# Designing a minibinder against a Strongyloidea protein

The target is a chondroitin proteoglycan 4 domain-containing protein from Strongyloidea.

Target sequence: MSVVRCNAKFQHDFEYSFNMSATIFYDFPFHPLVLDHTTFLLYCKLAEQRTKCYVEQCKDSSADTVFSPSNFICSFKRSHFTEVRQCLADAEPITFLKCDHQCHDEVVRTSSEQKDHGMNQVFSSSDLTRYEKELGMLCSFQTCYLQCMIPIVDEVCVPEMAQKTVELVRSFIQWHATDISDWHAVAGRFEELPESCRQLAGVQPDPVLQLISRE

Starting binder sequence: MSDDDDDDLEEFEEILEDILKEMSKIAKKIRKGNPDPDDHDELLELISEHVKSMSDDEYEKFKEFVKEALSSNFPPVLINLKALLSEIRNR

This is the structural model for those sequences.
């Protein structure tokens, strides 16, 4: 009947299937859960059911164009993600040990802080208050992580895959920042957008994502 | 859940959908590079029409409903709608 009911069903089905919050994928890098092929297929099956709910029950196809990790991985960039998934999986143990630590420390050093071991908890339903307070830290973390992962991916993956992996990750953080910027503008709060997020949103967008945004 | 709670949830769902549809219309204009300077005030009026008659208890229940409905899928929408609701109630 409504987008809200479709979302509630997805959240329930995800939490039942994985015993974790559906919002853990707003964090960067892509969570190991989706780097596993079988788990990725299940995640995308749930996301496809949510999309069908939007179209069939709500008669609203525009909600499918809003940024979410599931729309990015399972729909708009599915072919791209599938192509580079192994490169991401091969690099993830190294990037987690180096880039997650380095970038978390850098972002925490510039703010007073709680000791979190990653940004995953920022997006959980229990941690929404942290998302509001730490949006600038999230955008800073995503920028730092992208820069840090480049040499690691170059070393771990063949050159063609390394380049495609970096492009996918850049597209993810740019689309997320653009979506955040758009919703701040809707609310008349563009001047409250953290500078780290504004800088990401100002980067030239992916042509495909730009077309979806203009729809 | 009581009958009163079920009626509140159905009404809250209709209110939230009406607000989200209007926010989506505004977002499309912005994405096309054609913002309308009147849109923000019109959005505030729409939200005010829905929430001004709520008791403090109904308003707190509505805020919690909005949080649960949006937190898993649309955090940027949620944080900005939360700010709009606060702006209207703090006048």
């Amino acid at each position: 009947m409504s987008v809200v009911r479709c979302n509630a069903k997805f959240q329930h089905d995800f939490e039942y299937s994985f015993n974790m919050s559906a919002t853990i994928f707003y964090d960067f890098p892509f969570h190991p859960l989706v780097l596993d092929h079988t788990t990725f297929l299940l995640y995308c099956k749930l996301a496809e059911q949510r999309t069908k709910c939007y179209v069939e029950q709500c008669k609203d196809s525009s909600a499918d164009t809003v940024f979410s990790p599931s729309n990015f991985i399972c729909s708009f960039k599915r072919s791209h993600f599938t192509e580079v998934r192994q490169c991401l999986a091969d690099a993830e143990p190294i990037t987690f040990l180096k880039c997650d630590h380095q970038c978390h420390d850098e972002v925490v050093r510039t703010s007073s802080e709680q000791k979190d071991h990653g940004m995953n908890q920022v997006f959980s339903s229990s941690d929404l208050t942290r998302y509001e307070k730490e949006l600038g830290m999230l955008c800073s973390f995503q920028t730092c992580y992208l820069q840090c992962m480049i040499p690691i991916v170059d070393e771990v993956c063949v050159p063609e895959m390394a380049q495609k992996t970096v492009e996918l990750v850049r597209s993810f953080i740019q689309w997320h920042a653009t979506d955040i910027s758009d919703w701040h503008a809707v609310a008349g709060r563009f001047e409250e957008l953290p500078e780290s997020c504004r800088q990401l949103a100002g980067v030239q967008p992916d042509p495909v994502l730009q077309l979806i945004s203009r729809e | 859940m009581s009958d009163d709670d079920d009626d509140d949830l159905e009404e809250f769902e209709e209110i939230l959908e009406d607000i989200l549809k209007e926010m989506s219309k505004i977002a499309k204009k912005i994405r096309k590079g054609n913002p309308d300077p009147d849109d923000h005030d019109e959005l505030l009026e729409l939200i005010s029409e829905h929430v001004k008659s709520m008791s403090d208890d109904e308003y707190e229940k509505f805020k919690e409903f909005v949080k649960e409905a949006l937190s898993s899928n649309f955090p940027p929408v949620l944080i900005n709608l939360k700010a709009l609701l606060s702006e209207i109630r703090n006048r």

Every structure and outcome here is predicted; nothing comes from a binding measurement.

## Around target W183 and N7

What do the binder mutations K28P, I30T, H40Y and N80H do together? Binder K28 and H40 only graze the target, while I30 rests on target A185 and V186. Binder N80 lies against target W183, H184 and A187 and hydrogen-bonds to H184 and R189.

Result: The variant is predicted to destabilize the complex severely, and it cannot be placed reliably. Proline may disrupt the binder's first helix, though no mutation is isolated.

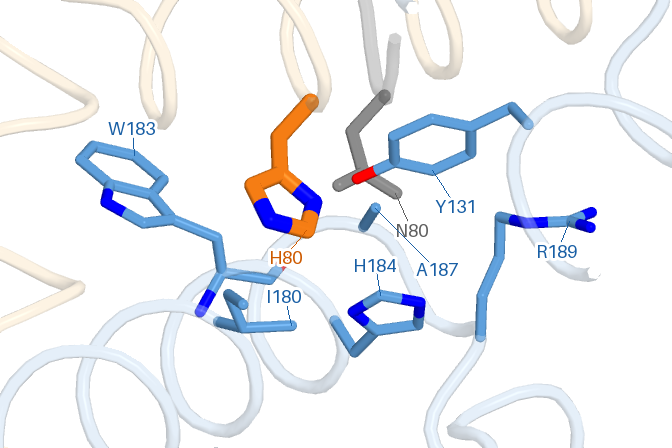
N80H is shown with the old side chain gray, the new one orange, and target residues including W183, H184 and R189 blue. Each close-up shows one of several predicted models, with close polar atoms joined by dashes; only those that persist from model to model count as bonds in the text.

How does the starting design respond to E13W, I26M, G33Q and N73T? Binder E13 forms a salt bridge with target R5, I26 touches target V186, and G33 has no lasting contact. Binder N73 meets target N7 and F10 and hydrogen-bonds to R50.

Result: These mutations are predicted to impair binding greatly. No dependable arrangement emerges, perhaps because polar links to target R5 and R50 are disturbed together.

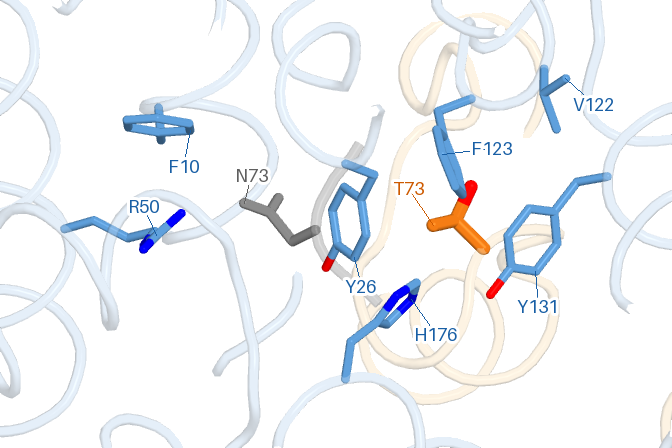
N73T is overlaid on the earlier design's pose, near target F10, Y26 and R50.

What follows from E68S, S72H, K82R and A83D? Binder E68 brushes target Q11, S72 hydrogen-bonds to it, K82 has no steady partner, and A83 touches target R189.

Result: The set is predicted to diminish binding. Binder H72 meets target F10, Q11, A22 and T23, R82 bonds to the target S125 backbone, and D83 pairs with target R189. These gains may not repay the lost hydrogen bond and the cost of stripping water from new charges.

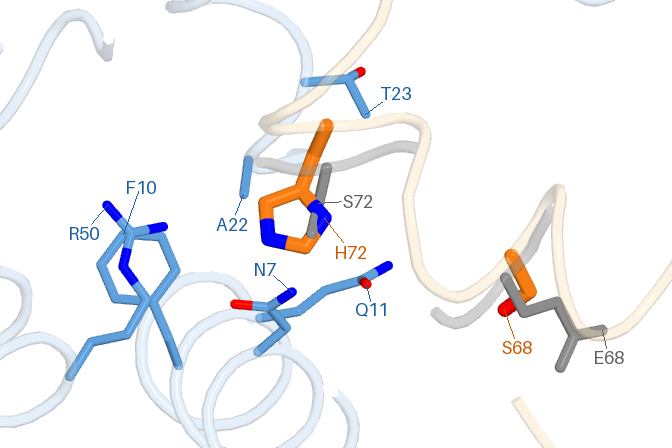
S72H and E68S appear with target F10, Q11, A22 and T23.

What happens with E13Q, F65L, N73A and L84Y? Binder E13 and N73 link to target R5 and R50, respectively, F65 skims target V4, and L84 rests on target A187.

Result: The combination is predicted to be highly damaging, leaving the binder's placement uncertain. Glutamine lacks the charge for the salt bridge and alanine has no side-chain hydrogen bond, so either loss could contribute.

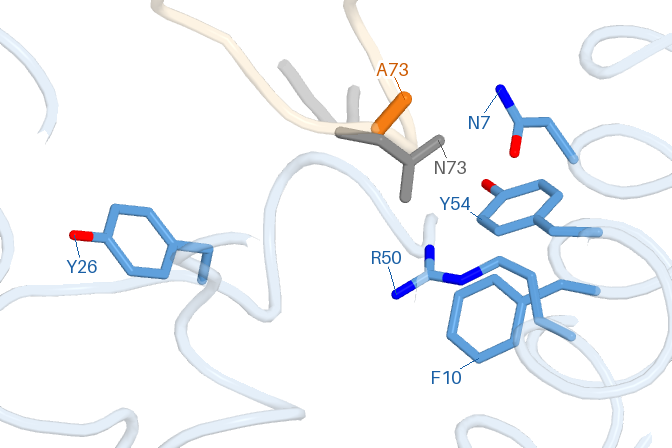
N73A is drawn among target N7, F10 and R50.

## Along target W183 to R189

How do H40Q and N80Y fare? Binder H40 lightly touches target V186 through G188, and N80, in the binder's fourth helix, hydrogen-bonds to target H184 and R189.

Result: This pair is predicted to destabilize the complex strongly. Binder Q40 bonds to the target A185 backbone, while Y80 keeps the bond to target H184 but loses that to R189. The binder shifts and sheds contacts with target S2, R5 and I180, suggesting that the rigid ring fits poorly.

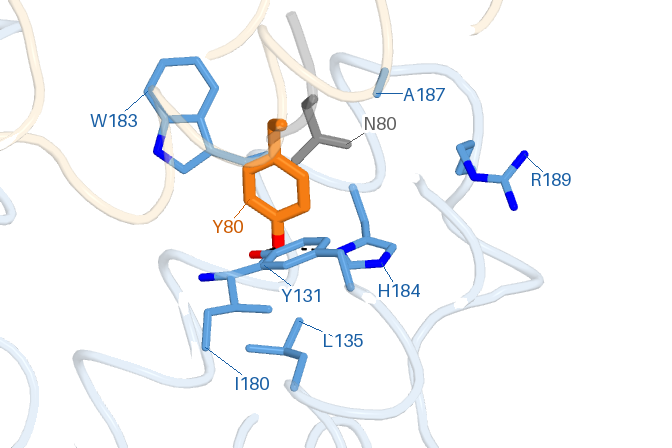
N80Y is shown beside target Y131, W183 and H184.

What is the effect of I26V with A83E? Binder I26 leans on target V186, and A83 on target R189.

Result: The variant is predicted to impair binding. Both positions keep their partners, so the contacts offer no clear explanation. Both variants with an acid at binder position 83 fare worse, hinting that the nearby arginine is insufficient reason to put one there.

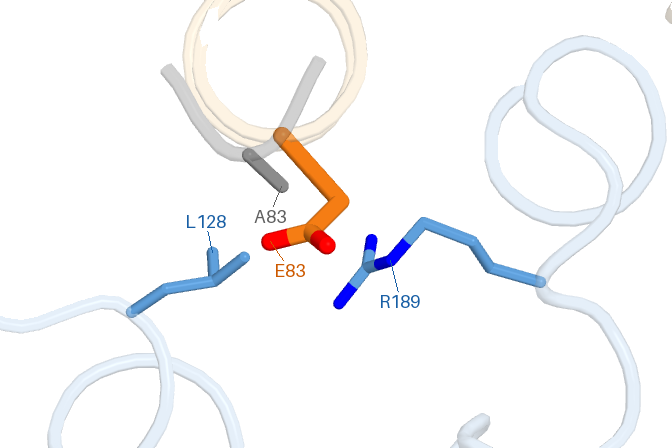
A83E appears with target L128 and R189.

What about H40L and N80M? Binder H40 sits loosely by target V186 through G188, and N80 hydrogen-bonds to target H184 and R189.

Result: Together they are predicted to diminish binding. Binder L40 stays peripheral, while M80 lies against target W183, H184, A187 and R189 without the hydrogen bonds. Binder P76 and A83 also lose contacts, so the new packing may fall short of what is given up.

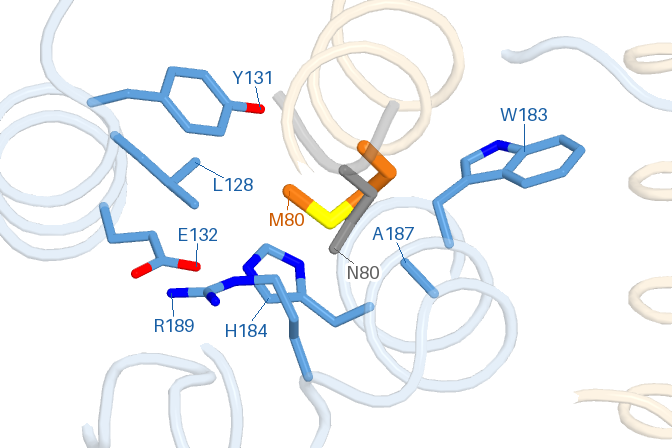
N80M is drawn with target W183, H184, A187 and R189.

How does N80M behave alongside A69N? Binder A69, in the third helix, only skims target V4 and N7, while N80 bonds to target H184 and R189.

Result: The pair is predicted to improve binding, and this variant becomes the current lead. Binder N69 hydrogen-bonds to target N7 and the V4 backbone, and M80 meets target Y131, W183, H184 and A187. The binder shifts, gaining bonds to target S21 and T23 and losing the one to Q11. Since N80M also occurs in the preceding variant, A69N plausibly helps, although the two also differ at position 40.

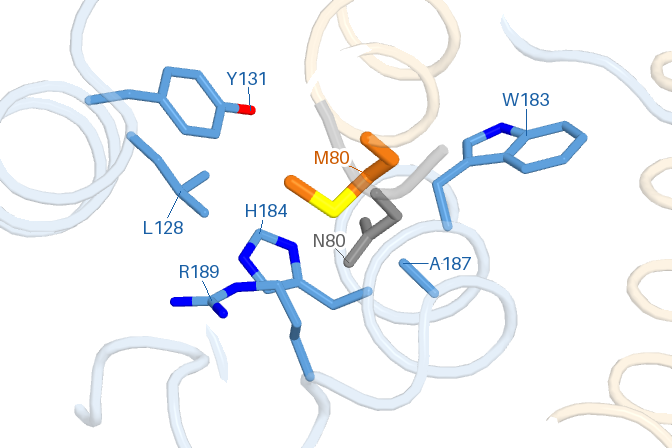
N80M is shown among target Y131, W183, H184 and A187.

What do S24F, H40Q, P76I and S86K do to the current lead? Binder S24 grazes target S62 and W183, H40 touches target G188, P76 rests on target Y26 and F123, and S86 has no steady partner.

Result: They are predicted to stabilize the complex, and all four join A69N and N80M in the current lead. Binder F24 covers target S62, A63, V66 and W183, and I76 meets target I180 and W183. Binder Q40 bonds to the target A185 backbone, while K86 stays free. Fuller hydrophobic packing around target W183 is a likely reason, though no single mutation can be credited.

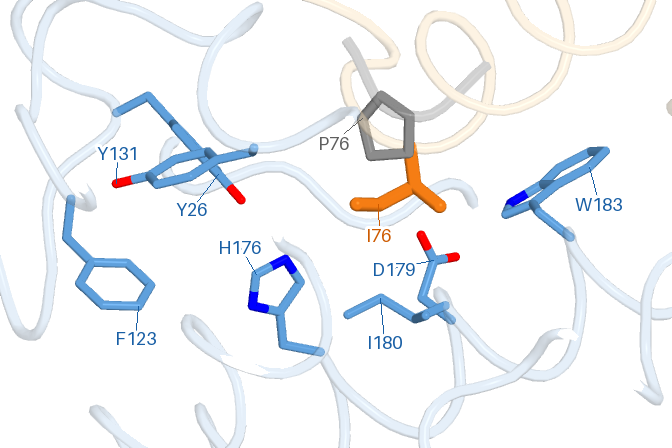
P76I appears with target Y26, F123, I180 and W183.

## The binder loop at F74 and its surroundings

What comes of I30V and N73F? Binder I30 touches target A185 and V186, and N73 meets target N7 and hydrogen-bonds to R50.

Result: The mutations are predicted to be tolerated, with little net change, and are not carried forward. Binder V30 touches target D182 and A185, and F73 spreads over target N7, F10, Q11, A22 and F25. That wider packing may offset the lost hydrogen bond.

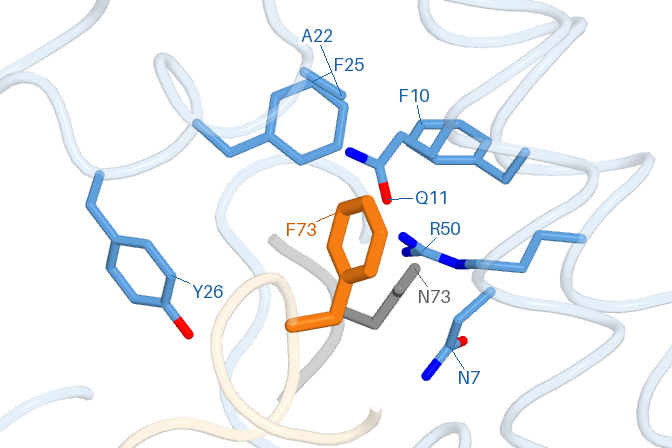
N73F is drawn with target N7, F10, F25 and R50.

How does the current lead take K67Q, F74R, V77E and E87S? Binder K67 has no regular contact, while F74 nestles among target V3, N7, Y54, A63 and V66. Binder V77 rests on target W183, and E87 forms a salt bridge with target R189.

Result: The variant is predicted to diminish binding sharply. Binder Q67 bonds to the target F123 backbone, but R74 makes only glancing contacts, E77 lies against target W183, and the salt bridge disappears. Placing charges in largely nonpolar surroundings is probably costly.

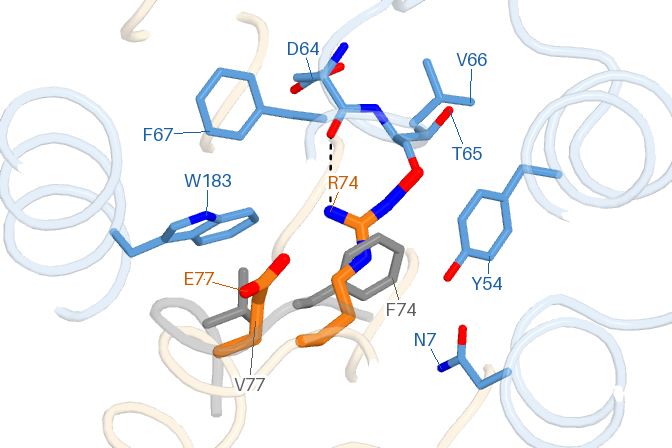
F74R and V77E are shown with target Y54, V66 and W183.

What happens with L16E, I30F, F74H and I79V? Binder L16 touches target V4, I30 meets target A185 and V186, F74 sits by target Y54 and V66, and I79 contacts target Y131 and L135.

Result: This set is predicted to be severely damaging, and no trustworthy placement emerges. Changing the size or polarity of several hydrophobic contacts at once may undermine the fit.

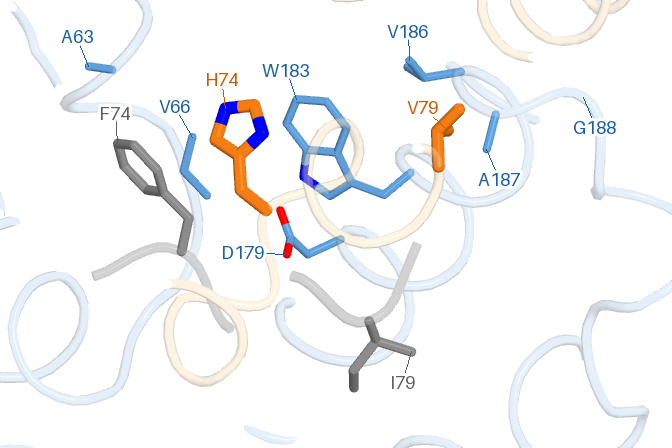
F74H and I79V are overlaid on the earlier design's pose, with target A63, V66 and W183.

How do S71A and F74N compare with the current lead? Binder S71 brushes target T23, and F74 contacts target V3, N7, Y54, A63 and V66.

Result: Binding is predicted to stay about the same, and the current lead is kept. Binder A71 still brushes target T23, N74 makes only light contacts, and F24 trades target S62 and A63 for V3. The ring at position 74 appears dispensable here, for reasons the contacts leave unclear.

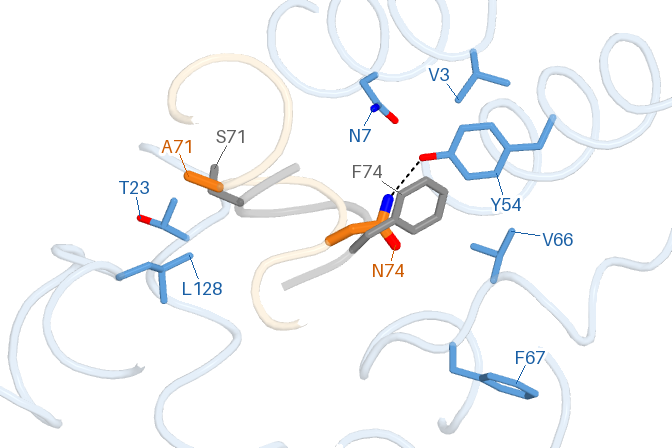
F74N and S71A appear with target N7, T23, Y54 and V66.

What do I79Q and E87L change? Binder I79 lies against target Y131 and L135, and E87 pairs with target R189.

Result: The pair is predicted to be tolerated, without a clear gain, and is not adopted. Binder Q79 still touches target Y131 and bonds to the S125 backbone, while L87 has no lasting contact. Either the salt bridge matters little or the new bond may compensate.

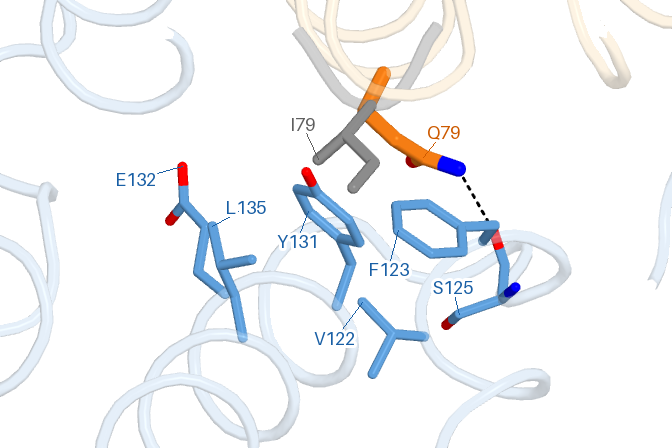
I79Q is drawn beside target S125, Y131 and L135.

What follows from L20E with F74L? Binder L20 skims target V3 and V4, and F74 spans the patch formed by target V3, N7, Y54, A63 and V66.

Result: These mutations are predicted to impair binding greatly. Binder L74 retains only target V66, E20 remains in light contact, and E17 loses its bonds to the target V3 and V4 backbone. The new acid may repel binder E17, a helical turn away, compounding the thinner packing.

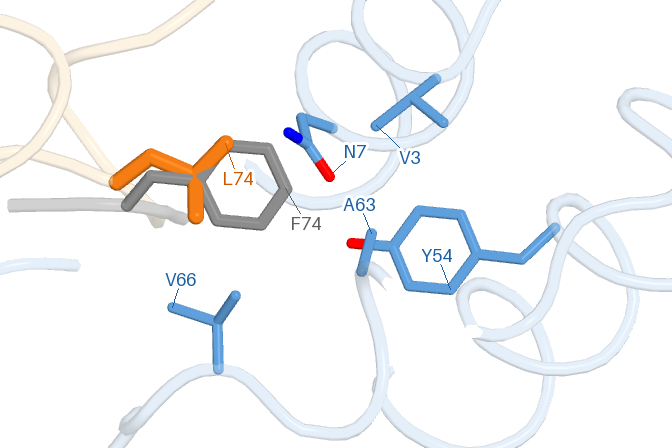
F74L is shown with target V3, Y54 and V66.

How do G33E, N69L, N73D and P75R fare? Binder G33 has no steady partner, N69 touches target V4, N73 hydrogen-bonds to target R50, and P75 rests on target Y26.

Result: The combination is predicted to destabilize the complex severely, with no reliable binding arrangement. New charges on both sides of binder F74 may disturb the turn into the fourth helix, but individual effects cannot be separated.

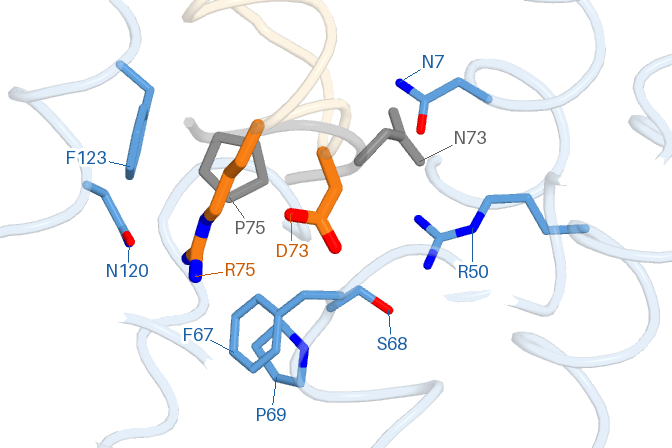
N73D and P75R appear with target N7, R50, F67 and F123.

What is the effect of F74I and K82E? Binder F74 touches target V3, N7, Y54, A63 and V66, while K82 makes no persistent contact.

Result: The variant is predicted to diminish binding. Binder I74 keeps only target V66, E82 stays free, and R31 loses its bond to target T65. Because asparagine is tolerated at position 74, lost ring contacts alone seem an incomplete explanation; isoleucine's shape or the charge reversal may matter.

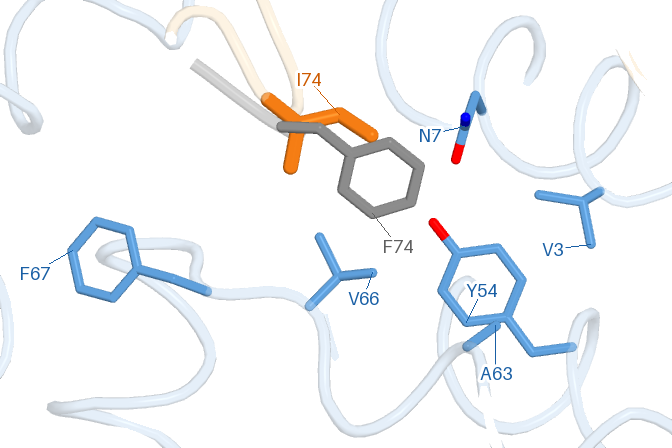
F74I is drawn among target V3, Y54, A63 and V66.

## The whole interface

The best design carries S24F, H40Q, A69N, P76I, N80M and S86K, which together are predicted to boost binding greatly over the start.

Final binder sequence: MSDDDDDDLEEFEEILEDILKEMFKIAKKIRKGNPDPDDQDELLELISEHVKSMSDDEYEKFKEFVKENLSSNFPIVLIMLKALLKEIRNR

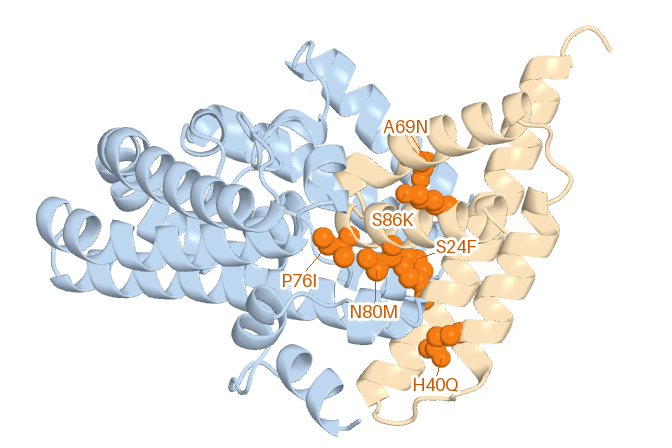
The final complex shows the target in pale blue, the binder in pale orange, and side chains that differ from the start as orange spheres.

The predictions favor hydrophobic side chains around target W183 and its helix, supplied by binder M23, F24, I26, A27, I30, I76, V77, M80 and L84. Polar links border this core: binder R31 pairs with target D182, and Q40 bonds to the target A185 backbone. Near the start of the target chain, the favored design pairs acidic E13 with target R5, bonds E17 to the target backbone, and sets L16 and N69 against target V4.

Other binder sites allow alternatives in the combinations tried: asparagine or phenylalanine at both 73 and 74, and isoleucine or glutamine at 79. The salt bridge from binder E87 appears optional.

The predictions disfavor variants with charges at hydrophobic binder positions 16, 20, 74, 75 and 77, acids at 83, rings at 80, leucine or isoleucine at 74, or proline within the first helix. Each of these comes with other mutations, so the cautions are inferences.